# Nanobody variants against a Pseudomonas FecR N-terminal domain-containing protein

The starting design is a 124-residue nanobody modelled against a mostly helical surface of a FecR N-terminal domain-containing protein from Pseudomonas. Every structure and every effect on binding described here comes from computation, not experiment.

Target sequence: MDTADDGLIGQVRLQALRRFLEIHRSPDDKDKLSALAQWLEQCPTHRQAFRELGQALAKVAEDPDVLETALEAMLLQYSAGSTRH

Starting design: EVQLVESGGGVVQPGGSLRLSCAASGFTSGIIGSYWYRQAAGIERELIASINLDDSTNYVDSVKGRFTISRDNSENTMYLQMNSLRAEDTGLYYCAALQLRRARGRVVFVYEYWGQGTLVTVSS

Structure prediction before any mutation:
């Protein structure tokens, strides 16, 4: 219920975003797919975060450049915003 | 969509063996990992074994050396061979799978699938 819990949730969302971007850029890379599978199996929270990201991105236009721009903007926001109030 | 059906559960004495099966049917393309979970009474469901795309396997410490996960590519079936069973292994055993699918270009979705569980009872 404290700031530490918010920071943990932000860390999981950041990890989900990085892994989504990795797969988006290299969709057939077996090492990255296996790493994603391992990360998803660790915790229900990881699966939930990745699923929520995918659902949110399904509403973005299907243009690959728009999708990648949105992913990069979200990554920048999470990287900077964890220290900003 | 993927459907998972477990079989092979039953009653066995301590030290005995069982082999569980998990048959997958439907659209199985894109499965990146397959898993066995167990749930004892009053305890949260726990992951006990996994097998990934590259056939690498992982086990929780309590089952290492006793349980072996494997799969038969030709039958879309995975197995859990359980040896040297103990009373603490009693519980519901579930198979699960994670599938990645693409929709509308490059968007990637993850789906989780679960079987209904098969009961394993280890008692004397």
């Amino acid at each position: 219920m404290d700031t530490a819990d918010d920071g943990l949730i932000g860390q999981v969302r950041l990890q989900a975003l990085r892994r989504f971007l990795e797969i988006h850029r290299s969709p057939d890379d077996k090492d990255k797919l296996s790493a994603l599978a391992q990360w998803l199996e660790q915790c229900p929270t990881h699966r939930q975060a990745f699923r929520e990201l995918g659902q949110a991105l399904a509403k973005v236009a299907e243009d690959p450049d728009v999708l990648e721009t949105a992913l990069e903007a979200m990554l920048l926001q999470y990287s900077a915003g964890s220290t900003r109030h | 969509e993927v459907q998972l059906v477990e079989s092979g559960g039953g009653v066995v004495q301590p030290g005995g063996s069982l082999r569980l099966s998990c048959a997958a049917s439907g659209f199985t393309s894109g499965i990146i990992g397959s898993y066995w979970y167990r749930q004892a009474a009053g305890i949260e469901r726990e992951l006990i074994a996994s097998i990934n795309l590259d056939d690498s396997t992982n086990y929780v410490d309590s089952v290492k050396g006793r349980f072996t996960i494997s799969r038969d590519n030709s039958e879309n079936t995975m197995y859990l061979q359980m040896n040297s069973l103990r009373a603490e292994d009693t519980g519901l055993y579930y198979c699960a799978a994670l599938q990645l699918r693409r929709a509308r270009g490059r968007v990637v979705f993850v789906y989780e699938y679960w079987g209904q569980g098969t009961l394993v009872t280890v008692s004397s």

Numbering is sequential along each chain, with no antibody scheme, and residues belong to the binder unless marked as the target's.

CDR3 supplies much of the interface. L98 and L100 rest on target L40 and L36, R102 and R106 on target P27 and H24, and V108, F109 and V110 cover target F20, A58, F50 and R51. E112 forms salt bridges with target R47 and R51. Outside CDR3, I32 and L53 lie along target L33, L36 and A37, while Y35, L47 and S50 gather around target E41.

## CDR3 and the helix bearing target L36 and L40

Round 1 tries A103H, at a CDR3 alanine with no lasting target contact. Predicted binding is essentially unchanged. The histidine finds no partner either, although V107 settles against target L67. The starting design remains the parent sequence, the best so far and the base for the next swap.

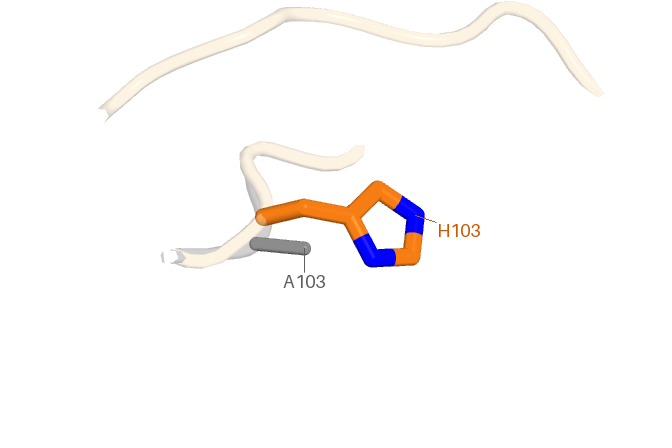
A103H, with the old side chain gray and the new one orange; target residues, blue in close-ups, are too distant to appear here. These views use one predicted model apiece and draw its polar contacts as dashes; the text follows the consensus of the predictions, so the two can differ.

Round 2 is I32A+E112Q. I32 sits against target L36 and A37, and E112 pairs with target R47 and R51. The variant is a poorer predicted binder, and the model cannot place it reliably. Alanine offers less hydrophobic surface and glutamine lacks the charge for a salt bridge, so either loss could be responsible.

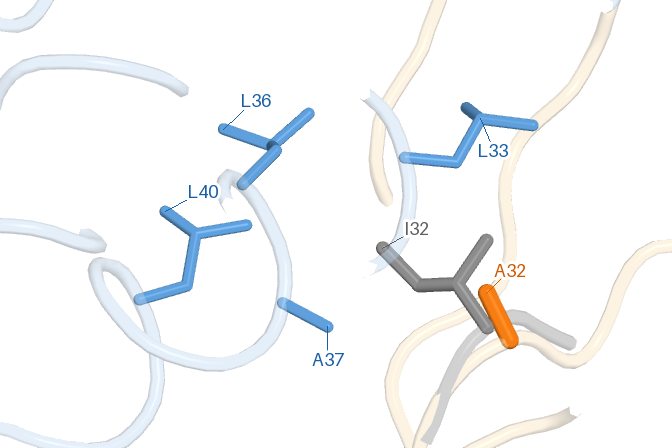
I32A, laid onto the parent's pose, with target L33, L36, A37 and L40.

In round 3, L98F+V107I enlarges the leucine on target L40 and a valine that grazes target F20, G54, L57, A58 and L67. Expected affinity stays about level. F98 reaches target L40, E41 and R47, and Y35 gains a hydrogen bond to the backbone of target A37, while I107 remains loosely engaged. Why the added contacts bring no benefit is unclear.

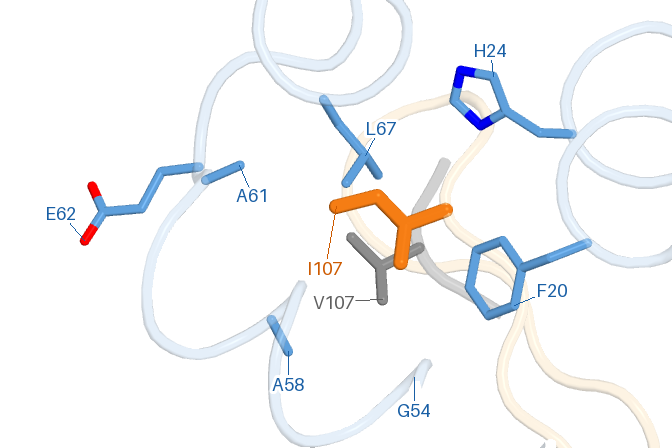
V107I among target F20, H24, G54, A58, A61, E62 and L67.

Round 4, L98Y+V108L, changes the residues resting on target L40 and F20, respectively. By the model, this variant is about as likely to bind as the parent sequence. Y98 keeps target L40 and hydrogen-bonds to target R47, but L108 only brushes target F20. A gain at one position may offset a loss at the other.

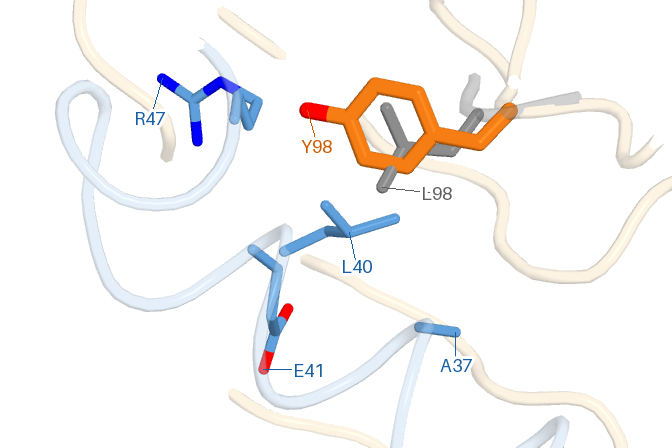
L98Y beside target A37, L40, E41 and R47.

Round 5 tests L98V+V107Y, shortening the side chain on target L40 and placing a ring where valine skims the patch around target F20 and L67. The pair is expected to reduce affinity. No dependable pose emerges; valine may be too short at 98, or tyrosine too bulky at 107.

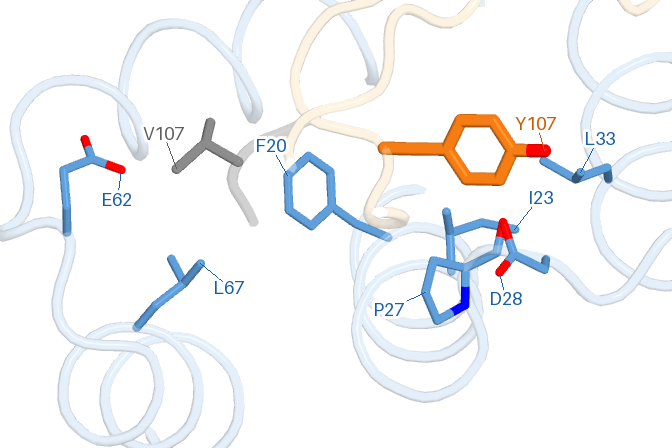
V107Y, overlaid on the parent's pose, with target F20, I23, P27, D28, L33, E62 and L67.

Round 6 makes L100E+R102Y, where the leucine contacts target L36 and the arginine lies against target P27. Predicted binding is far weaker, with no trustworthy placement. Burying a carboxylate against a leucine is a plausible cost, though the loss of R102 may also matter.

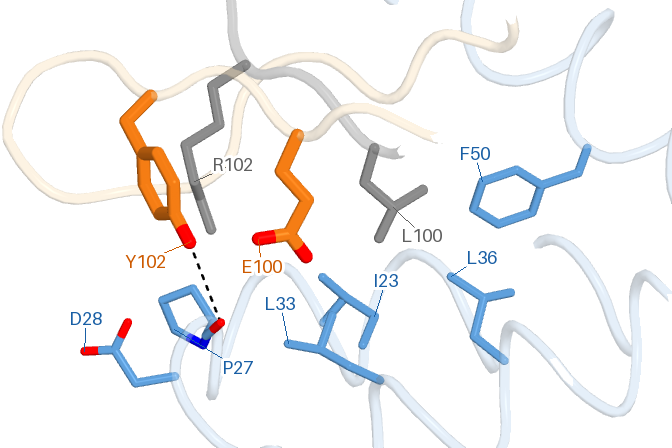
L100E+R102Y with target I23, P27, D28, L33, L36 and F50.

Round 7 changes the same neighbour of target L36 on its own, with L100I. The swap makes little difference to predicted binding. I100 touches target L33 and L36 only lightly, and L53 picks up target K30. The position appears to tolerate another shape of aliphatic side chain.

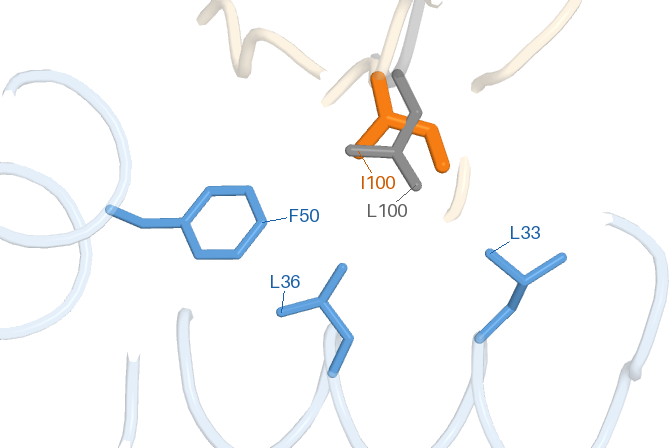
L100I next to target L33, L36 and F50.

## CDR2 and the middle of CDR3

In round 8, R104G removes a side chain that just reaches target E62. Modelled affinity holds steady. Glycine makes no persistent contact, which suggests that the arginine contributes little in this pose.

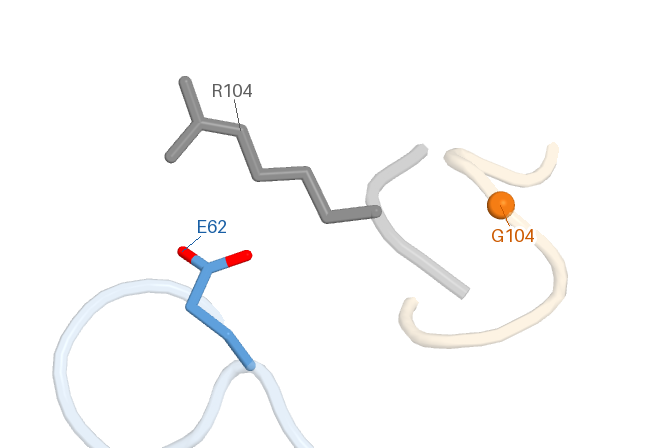
R104G near target E62.

Round 9 moves to CDR2 with L53W+N58T. L53 leans on target L33, and N58 has a glancing contact with target E41. The model finds this variant much less likely to bind and gives it no settled pose. Tryptophan may be too large to fit against the helix, but its effect cannot be separated from that of N58T.

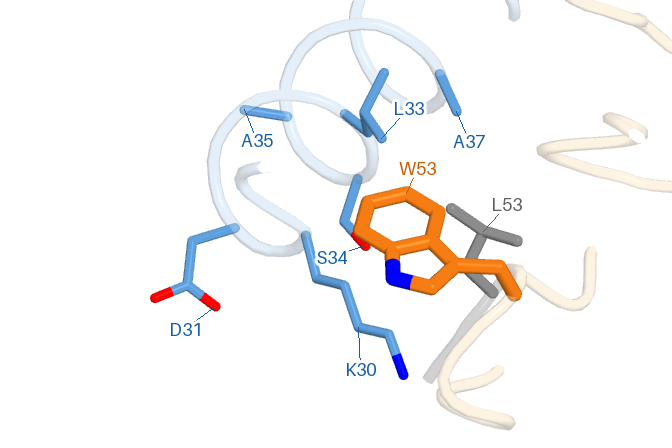
L53W, superimposed on the parent's pose, with target K30, D31, L33, S34, A35 and A37.

Round 10, D54G+L100H, replaces an aspartate at the edge of target S34 and the leucine on target L36. These swaps are predicted to destabilize the complex, whose geometry becomes uncertain. A polar ring may suit the leucine's hydrophobic surroundings poorly, and glycine could also loosen CDR2.

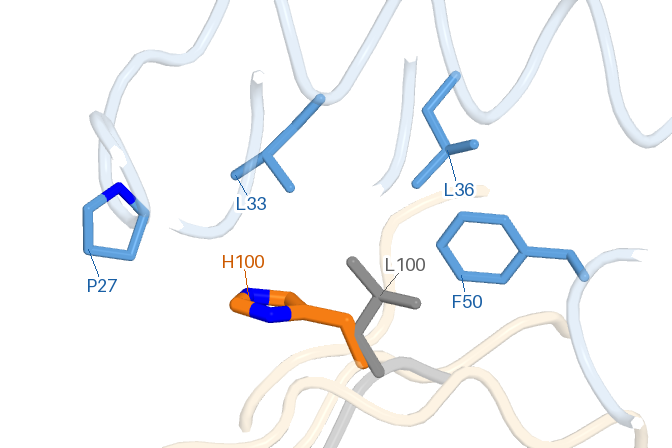
L100H with target P27, L33, L36 and F50.

Round 11 combines two earlier swaps as R104G+V107I. Both old residues make only faint contacts, R104 with target E62 and V107 around target F20 and L67. Predicted binding is neither clearly stronger nor weaker. I107 now rests on target L67, V108 meets target I23, and the R106 backbone hydrogen-bonds to target H24, yet these additions yield no evident advantage.

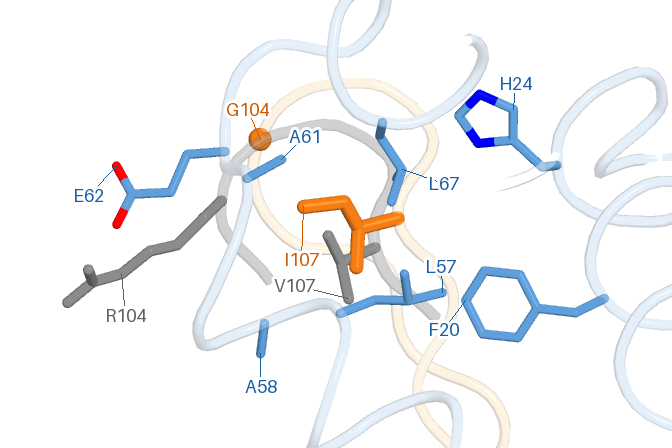
R104G+V107I with target F20, H24, L57, A58, A61, E62 and L67.

In round 12, L100D+V107A puts an acid in place of the leucine on target L36 and trims the loosely held valine near target L67. The result is a far poorer predicted binder that cannot be positioned with confidence. As in round 6, negative charge at 100 is a likely cause, although neither round isolates it.

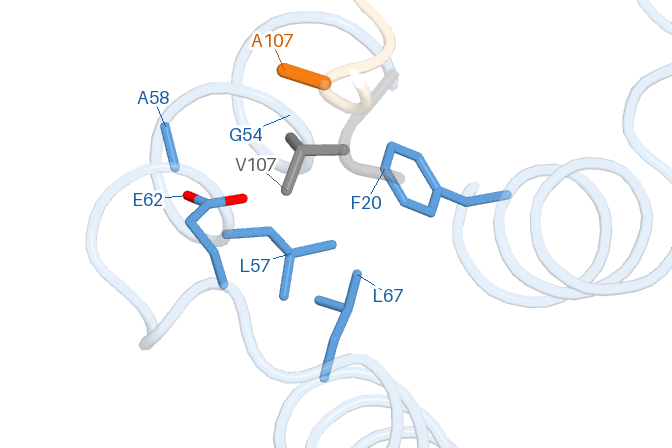
V107A, laid onto the parent's pose, with target F20, G54, L57, A58, E62 and L67.

## CDR3 and the helix from target R47 to A58

Round 13 applies V107I+V110P, still to the starting design. V107 skims target F20, G54, L57, A58 and L67, while V110 sits on target F50 and R51. The pair is expected to enhance affinity and becomes the parent sequence. P110 keeps the valine's partners, and I107 fits firmly against target F20, L57, A58 and L67. Since V107I brings no net gain in rounds 3 and 11, proline may be shaping the loop so that isoleucine can seat, but V110P is never tested alone.

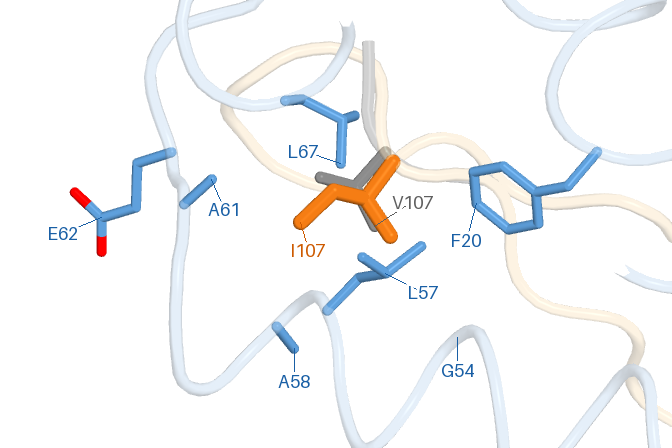
V107I among target F20, G54, L57, A58, A61, E62 and L67.

Round 14 is R104Y+F109Y. In the new parent sequence, R104 forms a salt bridge with target E62, and F109 covers target G54, Q55 and A58. Predicted binding is weaker. Y104 lies on target A58 without the salt bridge, and Y109 retains only target G54. Either the missing charge pair or the reduced packing at 109 could account for the decline.

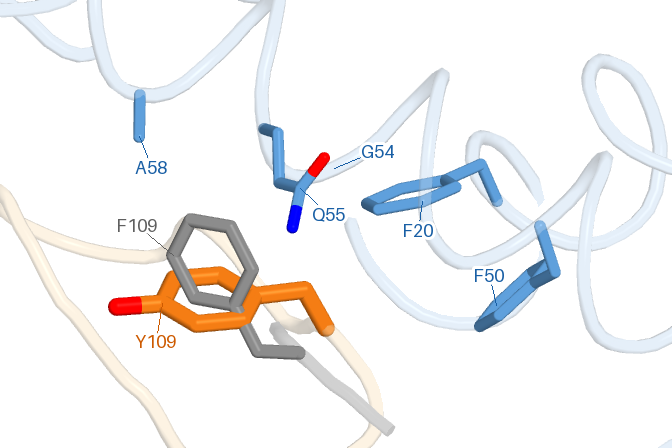
F109Y with target F20, F50, G54, Q55 and A58.

Round 15 tries S56N+L98F, at a CDR2 serine that brushes target Q38 and the leucine on target L40. The swaps are predicted to stabilize the complex, and both join the parent sequence. N56 only grazes target Q38 and E41, whereas F98 spreads across target L40, R47, F50 and R51. The binder also shifts: L47 gains target R47, N52 gains target A37 and L100 gains target F50, while I32 loses target A37, Y35 loses target E41 and F109 loses target G54. L98F brings no net gain in round 3, so the benefit may depend on P110, N56 or the altered pose.

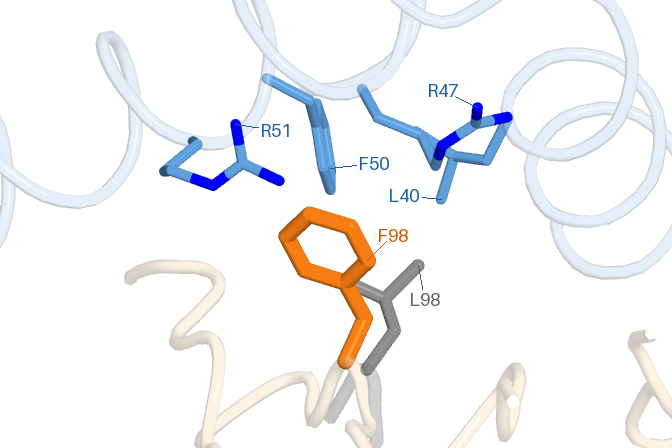
L98F, with the old binder laid onto the new pose, beside target L40, R47, F50 and R51.

In round 16, F98M alone replaces the ring that contacts target L40, R47, F50 and R51. This is a better predicted binder and takes over as the parent sequence. M98 keeps just target F50. Elsewhere, R104 hydrogen-bonds to the backbone of target A61, V108 meets that same alanine, and E112 stops packing against target R51 while still pairing with its charge. The contacts at 98 do not explain the gain by themselves; a flexible side chain may let the rest of CDR3 settle.

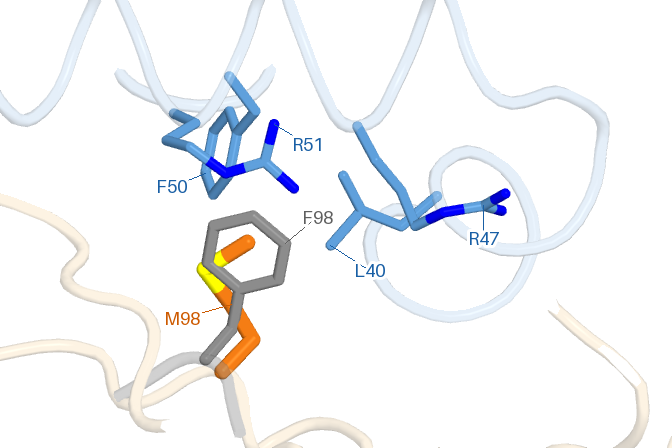
F98M beside target L40, R47, F50 and R51.

## CDR2 and the patch around target H24 and L67

Round 17 makes S50D+D54K. S50 now sits at the fringe of target E41, and D54 hydrogen-bonds to target S34. The pair is expected to reduce affinity sharply, and no credible pose results. D50 probably repels target E41, while lysine cannot accept a hydrogen bond as aspartate can.

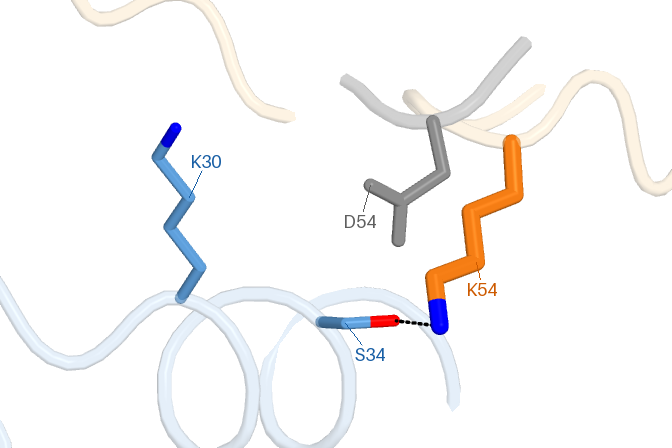
D54K near target K30 and S34.

Round 18, L53Q+V108W, alters a leucine lightly touching target L33, S34 and A37 and a valine nestled against target A61 and L67. By the model, the variant is far less likely to bind, and its placement is unresolved. Leucine is tolerated at 108 in round 4, so tryptophan may exceed the available room, though the more polar Q53 could share the blame.

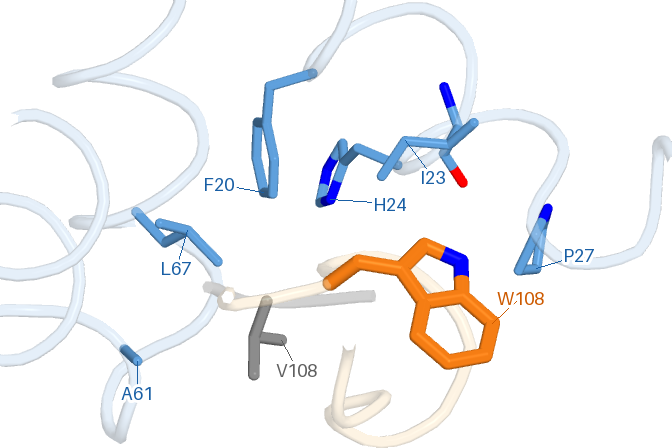
V108W, overlaid on the parent's pose, with target F20, I23, H24, P27, A61 and L67.

Round 19 tests S50E+R106Y. S50 borders target E41, while R106 lies along target H24 and forms a salt bridge with target E68. The swaps are predicted to destabilize the complex severely, leaving no reliable structure. An acid again lands near target E41, and tyrosine cannot preserve the salt bridge; both may contribute.

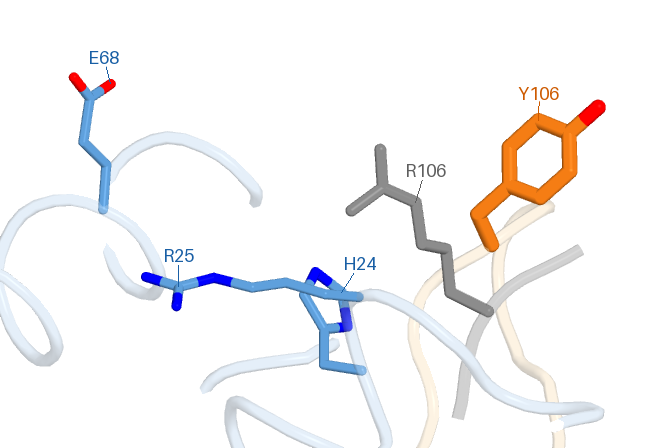
R106Y with target H24, R25 and E68.

## The whole interface

The best design is the round 16 variant, which carries S56N+L98M+V107I+V110P. It is a far better predicted binder than the start, and its interface is modelled with confidence.

Final design: EVQLVESGGGVVQPGGSLRLSCAASGFTSGIIGSYWYRQAAGIERELIASINLDDNTNYVDSVKGRFTISRDNSENTMYLQMNSLRAEDTGLYYCAAMQLRRARGRIVFPYEYWGQGTLVTVSS

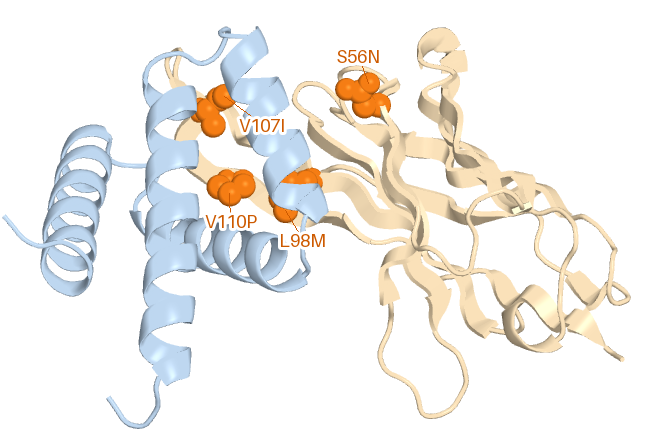
The final complex, with the target pale blue, the binder pale orange and the side chains that differ from the start as orange spheres.

The predictions favor a hydrophobic CDR3 face built mostly from medium-sized side chains. Methionine is preferred to phenylalanine at 98, against target F50, and position 100 suits leucine or isoleucine near target L36. I107 and P110 are favored as a pair: in the final pose, I107 contacts target F20, I23 and P27, and P110 contacts target F20, F50 and G54. V108 and F109 extend this face over target L57, A58, A61 and L67, while I32 in CDR1 covers target L33, L36 and A37.

Around that core, the favored design keeps complementary polar groups. R102 pairs with target D28, R106 with target E68 and E112 with target R51, while N52 and D54 hydrogen-bond to target E41 and S34, respectively. Position 103 appears to matter little.

The warnings all come from paired swaps, so each is tentative. The predictions disfavor acids or histidine at 100, acids at 50 near target E41, large aromatics at 53, 107 or 108, a truncated I32, and swaps that give up established salt bridges. Overall, they favor snug nonpolar packing on the target's helices, bordered by matched charges.